# Reshaping a minibinder against an oligoribonuclease

Target, the oligoribonuclease from Candidatus Saccharibacteria: MPKKAKLLWMDLEMTGLDPEKDKILEVAVIATDWELDPMAQMTATVKVSEKLIKERMVGEFWEKHEETYRKLCEQNKAGLPVNEVEEMLLKFIDDHFGEEVYLAGNSIHQDKRFIVKEWPKLNERLHYRMLDVSAFKLYFENVMKKKFTKREMHLALDDILGSIEELKYYSKYIKK

Starting binder, 63 residues: MIASVRIWDKNPDNIESFLRYIIKRLERSGNSSRKRVLDLYEKLKKSRDDSSRRPRYEVVFRR

This is the structural model for those sequences.
């Protein structure tokens, strides 16, 4: 029997932080088991109107991250309809997961807010419990006095790999 | 050229399955990227099976 994934590691790029006003621009996912071994990866670009990008992707954050802004704008030209990206994510899940699909990442609750709004079929497929590495970060930095420093990352998939490495780091300080 | 979808999979059968899925959707849309995805699929079939190396594929959609 092929080994099934349990954790769907995810990173979203959005036009902003408000799921009522903002849209998903890009998704990256990595499928792993509970040993945190990567089994499959996918990224996809979501088409968002140029009008919305100009309205929402403004202010100090985007001015400070101008290269990221330009990259997201350029790749959006080849973006796919949001519902087609959802179907590709569902295909990815069908290929690697059984019934249990746990969303995982840093501050993953924020990504979940966008999934609920834009990808309702994906939301129904996900388990309600999530593995949020940022909860571990908060606890380990303040109680265990252990700080994880990510290496410089330039790709969305590298950010997810960084989150997996971060969880592995904290796990070294937890007795079975 | 900027990729619209990128995939990696430990199991080449899953890559074949995903590429077939993508080809089917491109046929419906008449997308010019169909030929490139078909070329990748044929390369995967011919280059099976170096178990020491994991395949990596990028699919780019254009208008």
């Amino acid at each position: 029997m092929p080994k099934k994934a349990k954790l769907l590691w995810m990173d979203l790029e959005m036009t902003g932080l408000d799921p009522e006003k903002d849209k998903i621009l890009e998704v990256a996912v990595i499928a792993t088991d509970w040993e945190l071994d990567p089994m499959a990866q996918m990224t996809a670009t979501v088409k968002v109107s140029e009008k919305l990008i100009k309205e929402r992707m403004v202010g100090e954050f985007w001015e400070k991250h101008e290269e990221t802004y330009r990259k997201l704008c350029e790749q959006n030209k080849a973006g796919l309809p949001v519902n087609e990206v959802e179907e590709m994510l569902l295909k990815f899940i069908d290929d690697h997961f059984g019934e249990e699909v746990y969303l995982a990442g840093n501050s993953i609750h924020q990504d979940k807010r966008f999934i609920v709004k834009e990808w309702p079929k994906l939301n129904e497929r996900l388990h309600y419990r999530m593995l949020d590495v940022s909860a571990f970060k908060l606890y380990f930095e303040n109680v265990m006095k252990k700080k994880f420093t990510k290496r410089e990352m330039h790709l969305a998939l590298d950010d997810i790999l960084g989150s997996i490495e971060e969880l592995k780091y904290y796990s070294k300080y937890i007795k079975k | 050229m900027i990729a619209s979808v990128r995939i990696w999979d430990k199991n080449p059968d899953n890559i074949e399955s995903f590429l077939r899925y993508i080809i089917k959707r491109l046929e419906r849309s008449g997308n010019s990227s169909r030929k490139r995805v078909l070329d990748l699929y044929e390369k995967l079939k011919k280059s099976r099976d170096d178990s020491s190396r994991r395949p990596r594929y990028e699919v780019v959609f254009r208008r």

The site comprised a target strand running from M39 to T45, the helical face from E84 to H96, and a neighboring patch around A78 and L80. The binder's first strand paired with the target strand through backbone hydrogen bonds, while its first helix lay along the helical face.

All structures and outcomes here were computed, so the rankings reflect predicted interfaces rather than measured affinities. Each round changed the best binder so far, called the parent sequence.

## Round 1

Changing I to L at position 2 and F to H at position 61 left the ranking about level. Both sat in binder loops. L2 still met target E74 but lost Q75, and H61 only grazed target L80, against which the phenylalanine had packed. These peripheral contacts seemed to tolerate some loosening. The parent sequence was retained.

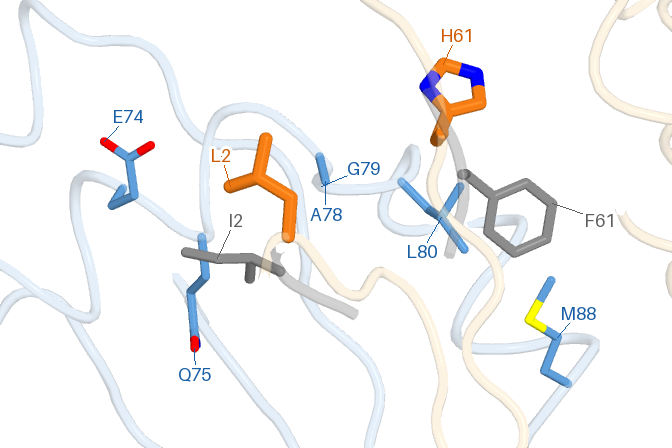
I to L at position 2 and F to H at position 61, near target E74, Q75 and L80, with old side chains gray, new ones orange and target residues blue. Dashes in these pictures mark polar contacts in a single prediction; a bond that most other predictions lack is treated as absent in the text.

## Round 2

F to N at position 18 ranked far worse. In the binder helix, the ring had rested against target M42, M88 and K91; with asparagine, the binder could not be placed with confidence. A short polar amide was probably a poor cover for this largely greasy surface.

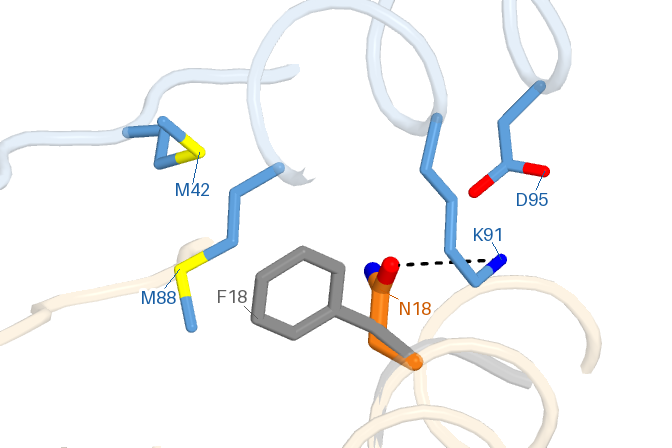
F to N at position 18, beside target M42, M88 and K91.

## Round 3

This round combined S to Y at position 4, R to H at 6, I to Y at 7 and W to T at 8, and the predicted effect was strongly negative. All lay in the binder's pairing strand. S4 had hydrogen-bonded to the backbones of target T45 and A78, R6 had paired with T43, and W8 had covered P38 through Q41, while I7 made little contact. No reliable pose remained. Crowding at position 4 and loss of the broad indole were both plausible causes.

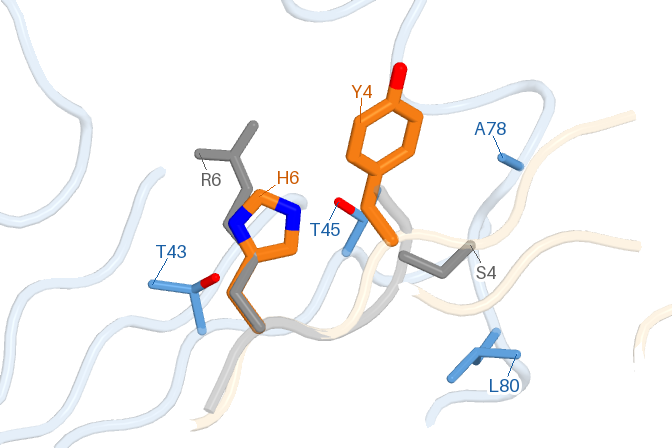
S to Y at position 4 and R to H at position 6, near target T43, T45, A78 and L80.

## Round 4

With R to F at position 6 and R to K at position 25, the binder ranked worse. F6 preserved the backbone pairing with target T43. On the helix, R25 had formed a salt bridge with target E84, whereas K25 packed against E84 and bridged to E87 instead. These contacts did not clearly explain the decline.

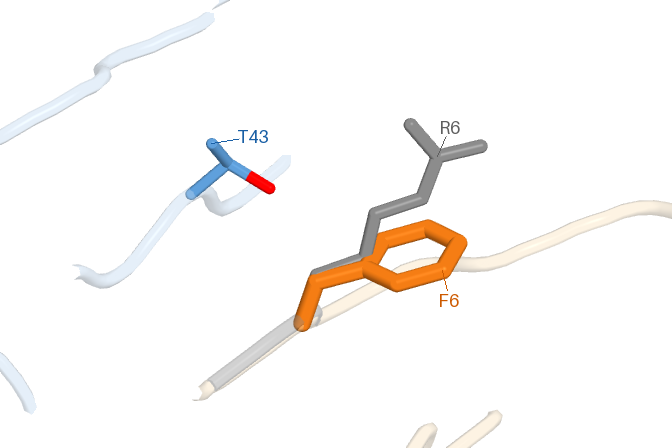
R to F at position 6, opposite target T43.

## Round 5

S to I at position 4, together with Y to V at position 21, ranked far worse. The model gave no dependable placement. Isoleucine lacked the hydroxyl that likely linked serine to the target A78 backbone, and valine had less reach than the tyrosine that had leaned on target K91. Either could have mattered.

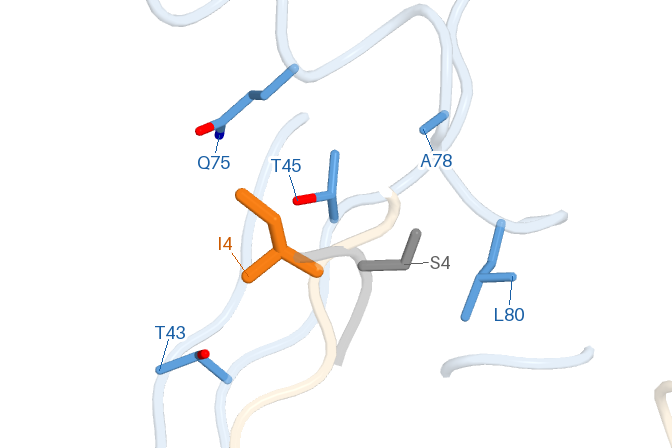
S to I at position 4, near target T45, A78 and L80.

## Round 6

The predicted effect of I to P at position 2 and F to M at position 18 was positive. P2 kept the packing on target E74 and Q75. M18 exchanged target M42 and M88 for F92 while staying against K91, and binder V5 now packed on M42. Flexible, nonpolar methionine may have fitted the helical face more comfortably, although proline's contribution could not be separated. Both changes entered the parent sequence.

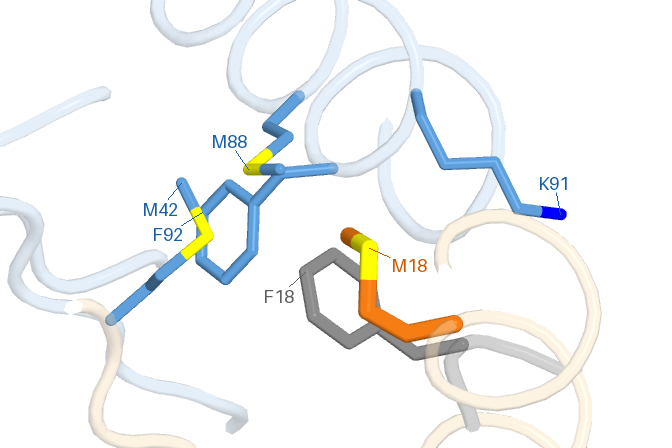
F to M at position 18, among target M42, M88, K91 and F92.

## Round 7

R to I at position 25 ranked better and was carried forward. The salt bridge to target E84 gave way to packing against E84 and M88. Nearby, binder I22 met M88, R28 bridged to target E87 and S29 hydrogen-bonded to E84, though V5 lost its packing on both methionines. My reading was that isoleucine supplied nonpolar cover for M88 while its neighbors took over the acidic partners.

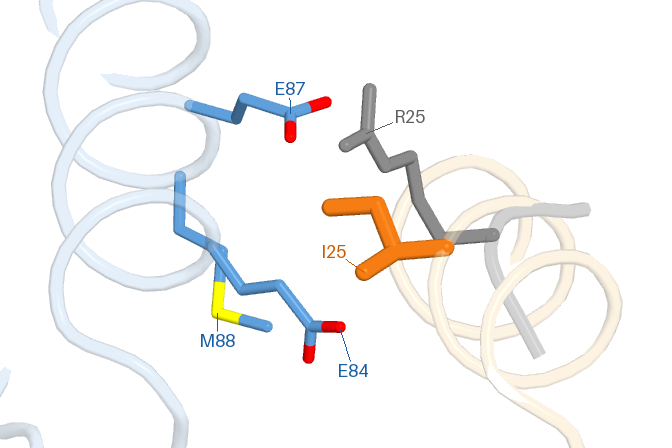
R to I at position 25, facing target E84, E87 and M88.

## Round 8

On its own, S to W at position 17 ranked worse. The serine's hydrogen bond to target K91 became a packing contact, while binder N14 lost its bond to target H96 and Y21 came off K91. The bulky ring apparently disturbed the surrounding interactions.

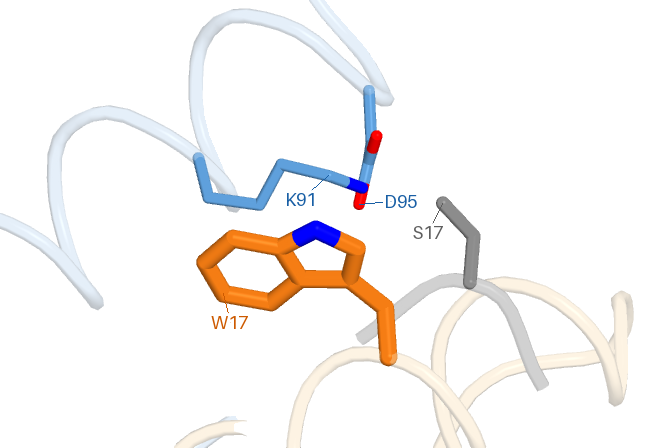
S to W at position 17, near target K91 and D95.

## Round 9

A to G at position 3, I to T at 7, M to Y at 18 and Y to F at 21 together had a large negative predicted effect. The pose became uncertain. Previously, A3 had made a backbone hydrogen bond to target T45, I7 had brushed Q41, M18 had packed on K91 and F92, and Y21 on E87 and K91. With strand and helix both altered, no single change could be blamed.

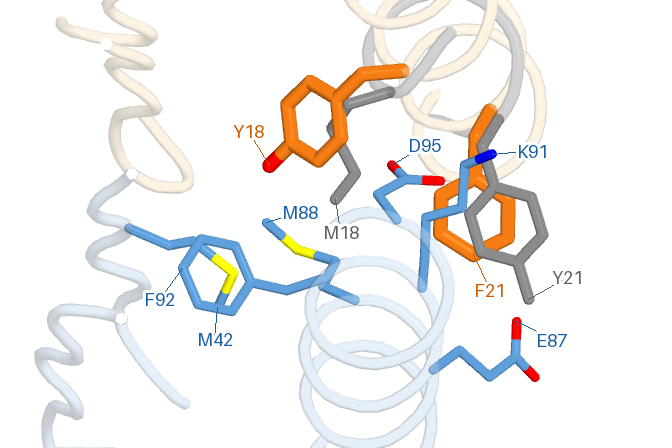
M to Y at position 18 and Y to F at position 21, near target E87, M88, K91 and F92.

## Round 10

The binder ranked far worse after N to L at position 14. Asparagine, early in the helix, had hydrogen-bonded to target H96. Leucine could not make that bond and found no consistent partner, and the binder shifted position. This suggested that the polar contact helped locate the helix.

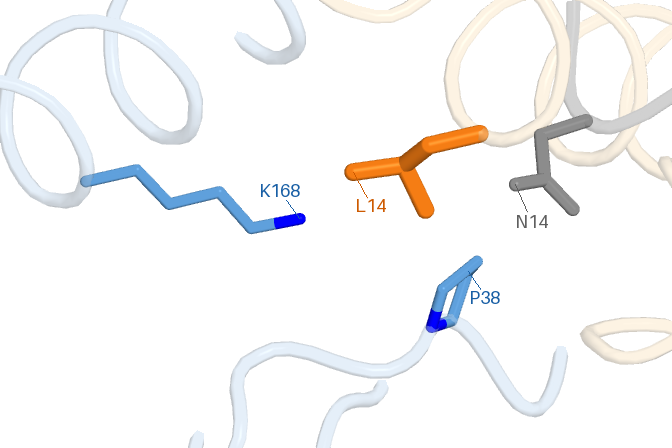
N to L at position 14, with the old binder laid onto the new pose and target P38 and K168 drawn.

## Round 11

The next set was I to Y at position 7, I to R at 25, R to H at 56 and F to V at 61; it ranked far worse. Y7 reached target M42 and F92, V61 packed on L80, and H56 lost the arginine's faint contact with Q41. R25 regained the E84 salt bridge but left M88, and the links from binder R28 and S29 to the target glutamates disappeared. That reversal of round 7 probably contributed, without necessarily explaining the whole drop.

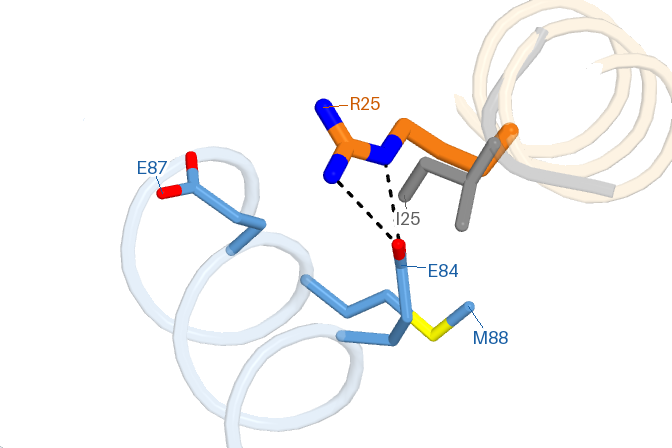
I to R at position 25, beside target E84, E87 and M88.

## Round 12

Combining L to A at position 26, S to H at 29, V to L at 60 and F to I at 61 ranked better. H29 kept a hydrogen bond to target E84 and added packing on P81 and E84. I61 settled against L80, which the phenylalanine had by then only skimmed. Position 26 remained without a steady target contact, and L60 merely brushed A78. Binder V5 also recovered target M42 and M88, although I22 left M88. Closer packing around L80 and P81 was a plausible explanation, but no change was isolated. All four joined the parent sequence.

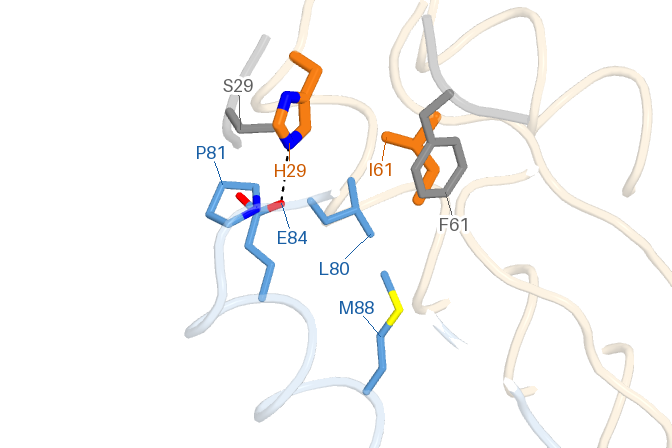
S to H at position 29 and F to I at position 61, near target L80, P81 and E84, with the old binder laid onto the new pose.

## Round 13

For I to Y at position 7 with Y to H at position 21, the predicted effect was negative. Y7 added target F92 to the existing M42 contact, while H21 kept K91 but traded E87 for M88. The contacts offered no clear cause; touching more of the target did not ensure a better rank.

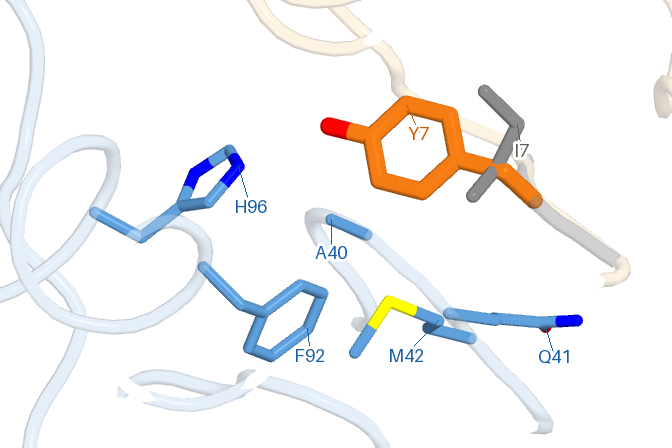
I to Y at position 7, near target M42 and F92.

## Round 14

Y to R at position 21 and R to L at position 62 ranked far worse. R21 packed on target M88 and K91 and lost E87, and position 62 remained marginal. Binder N14 also lost its hydrogen bond to target H96. Placing a positive charge beside K91 may have unsettled the helix, though the loop change could have contributed.

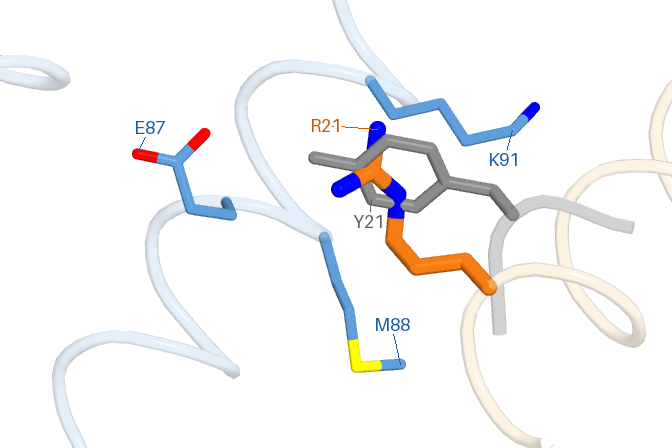
Y to R at position 21, beside target E87, M88 and K91.

## Round 15

R to E at position 6, W to F at 8, D to N at 9 and R to K at 62 had a strongly negative predicted effect. No trustworthy pose emerged. R6 had paired with target T43, W8 had spread over P38 through Q41, and D9 had met A40 and hydrogen-bonded to H96; R62 had been peripheral. The smaller ring or the altered strand charges might have been responsible.

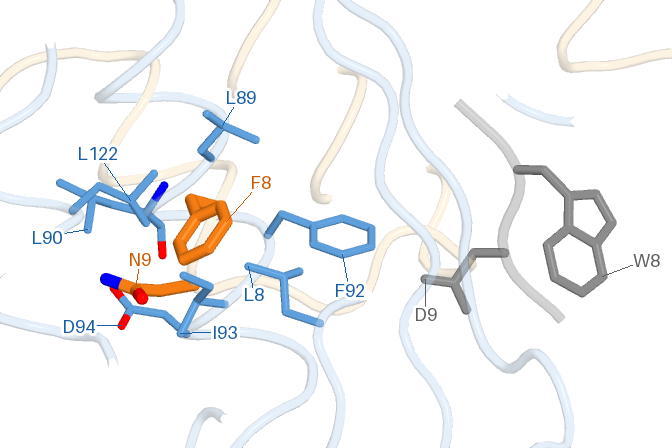
W to F at position 8 and D to N at position 9, with the variant laid onto the earlier pose and target L89, F92 and I93 among the residues drawn.

## Round 16

S to L at position 17 ranked far worse. Leucine removed the hydroxyl that had bonded to target K91, and the binder's placement became unreliable. Together with the tryptophan result, this pointed to a preference for a small polar residue. Size alone could not explain it, since the larger tryptophan had done less harm.

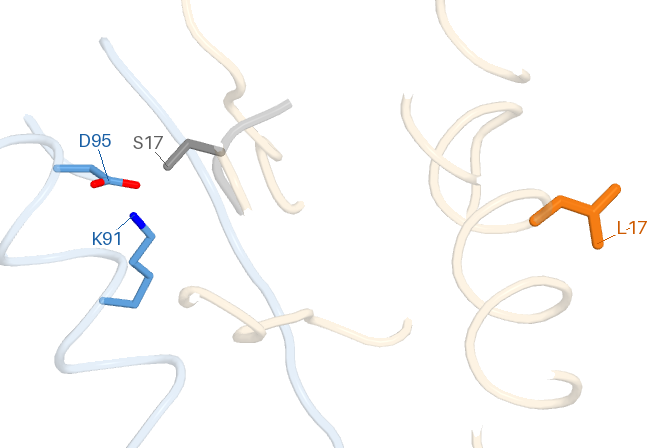
S to L at position 17, with the variant laid onto the earlier pose near target K91 and D95.

## What the predictions favored

The best design came from round 12, carrying the changes of rounds 6, 7 and 12. It ranked far better than the start, with a confidently predicted interface.

Final binder: MPASVRIWDKNPDNIESMLRYIIKIAERHGNSSRKRVLDLYEKLKKSRDDSSRRPRYEVLIRR

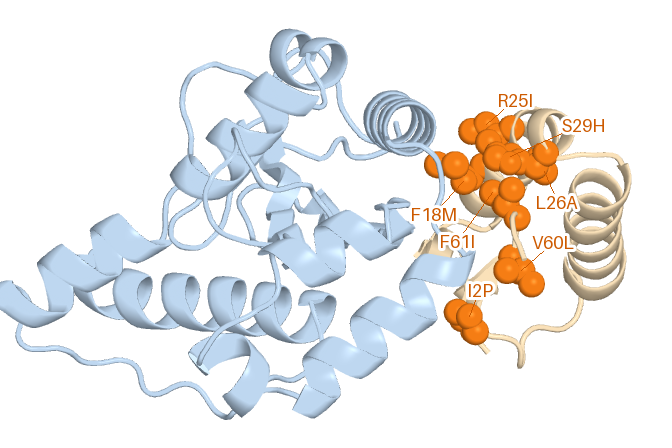
The whole final complex, with the target pale blue, the binder pale orange and side chains that differ from the start as orange spheres.

The predictions favored a binder strand paired along target M39 to T45, with small S4 near A78, nonpolar V5 and I7 against M42, broad W8 over P38 to Q41, and D9 bonded to H96. These side-chain preferences were tentative, since none was tested alone.

On the binder helix, the clearest preferences were nonpolar residues at positions 18 and 25, here methionine against target K91 and F92 and isoleucine against M88, and small polar N14 and S17 for target H96 and K91. Binder Y21 lay across target E87 and K91, R28 and H29 engaged the glutamates, and I61 covered L80.

The predictions argued against greasy replacements at positions 14 and 17, a short polar residue at 18, and a return to arginine at 25. Variants that replaced Y21, put tyrosine at 7 or altered several strand residues at once also ranked worse, although always with other changes sharing the possible blame.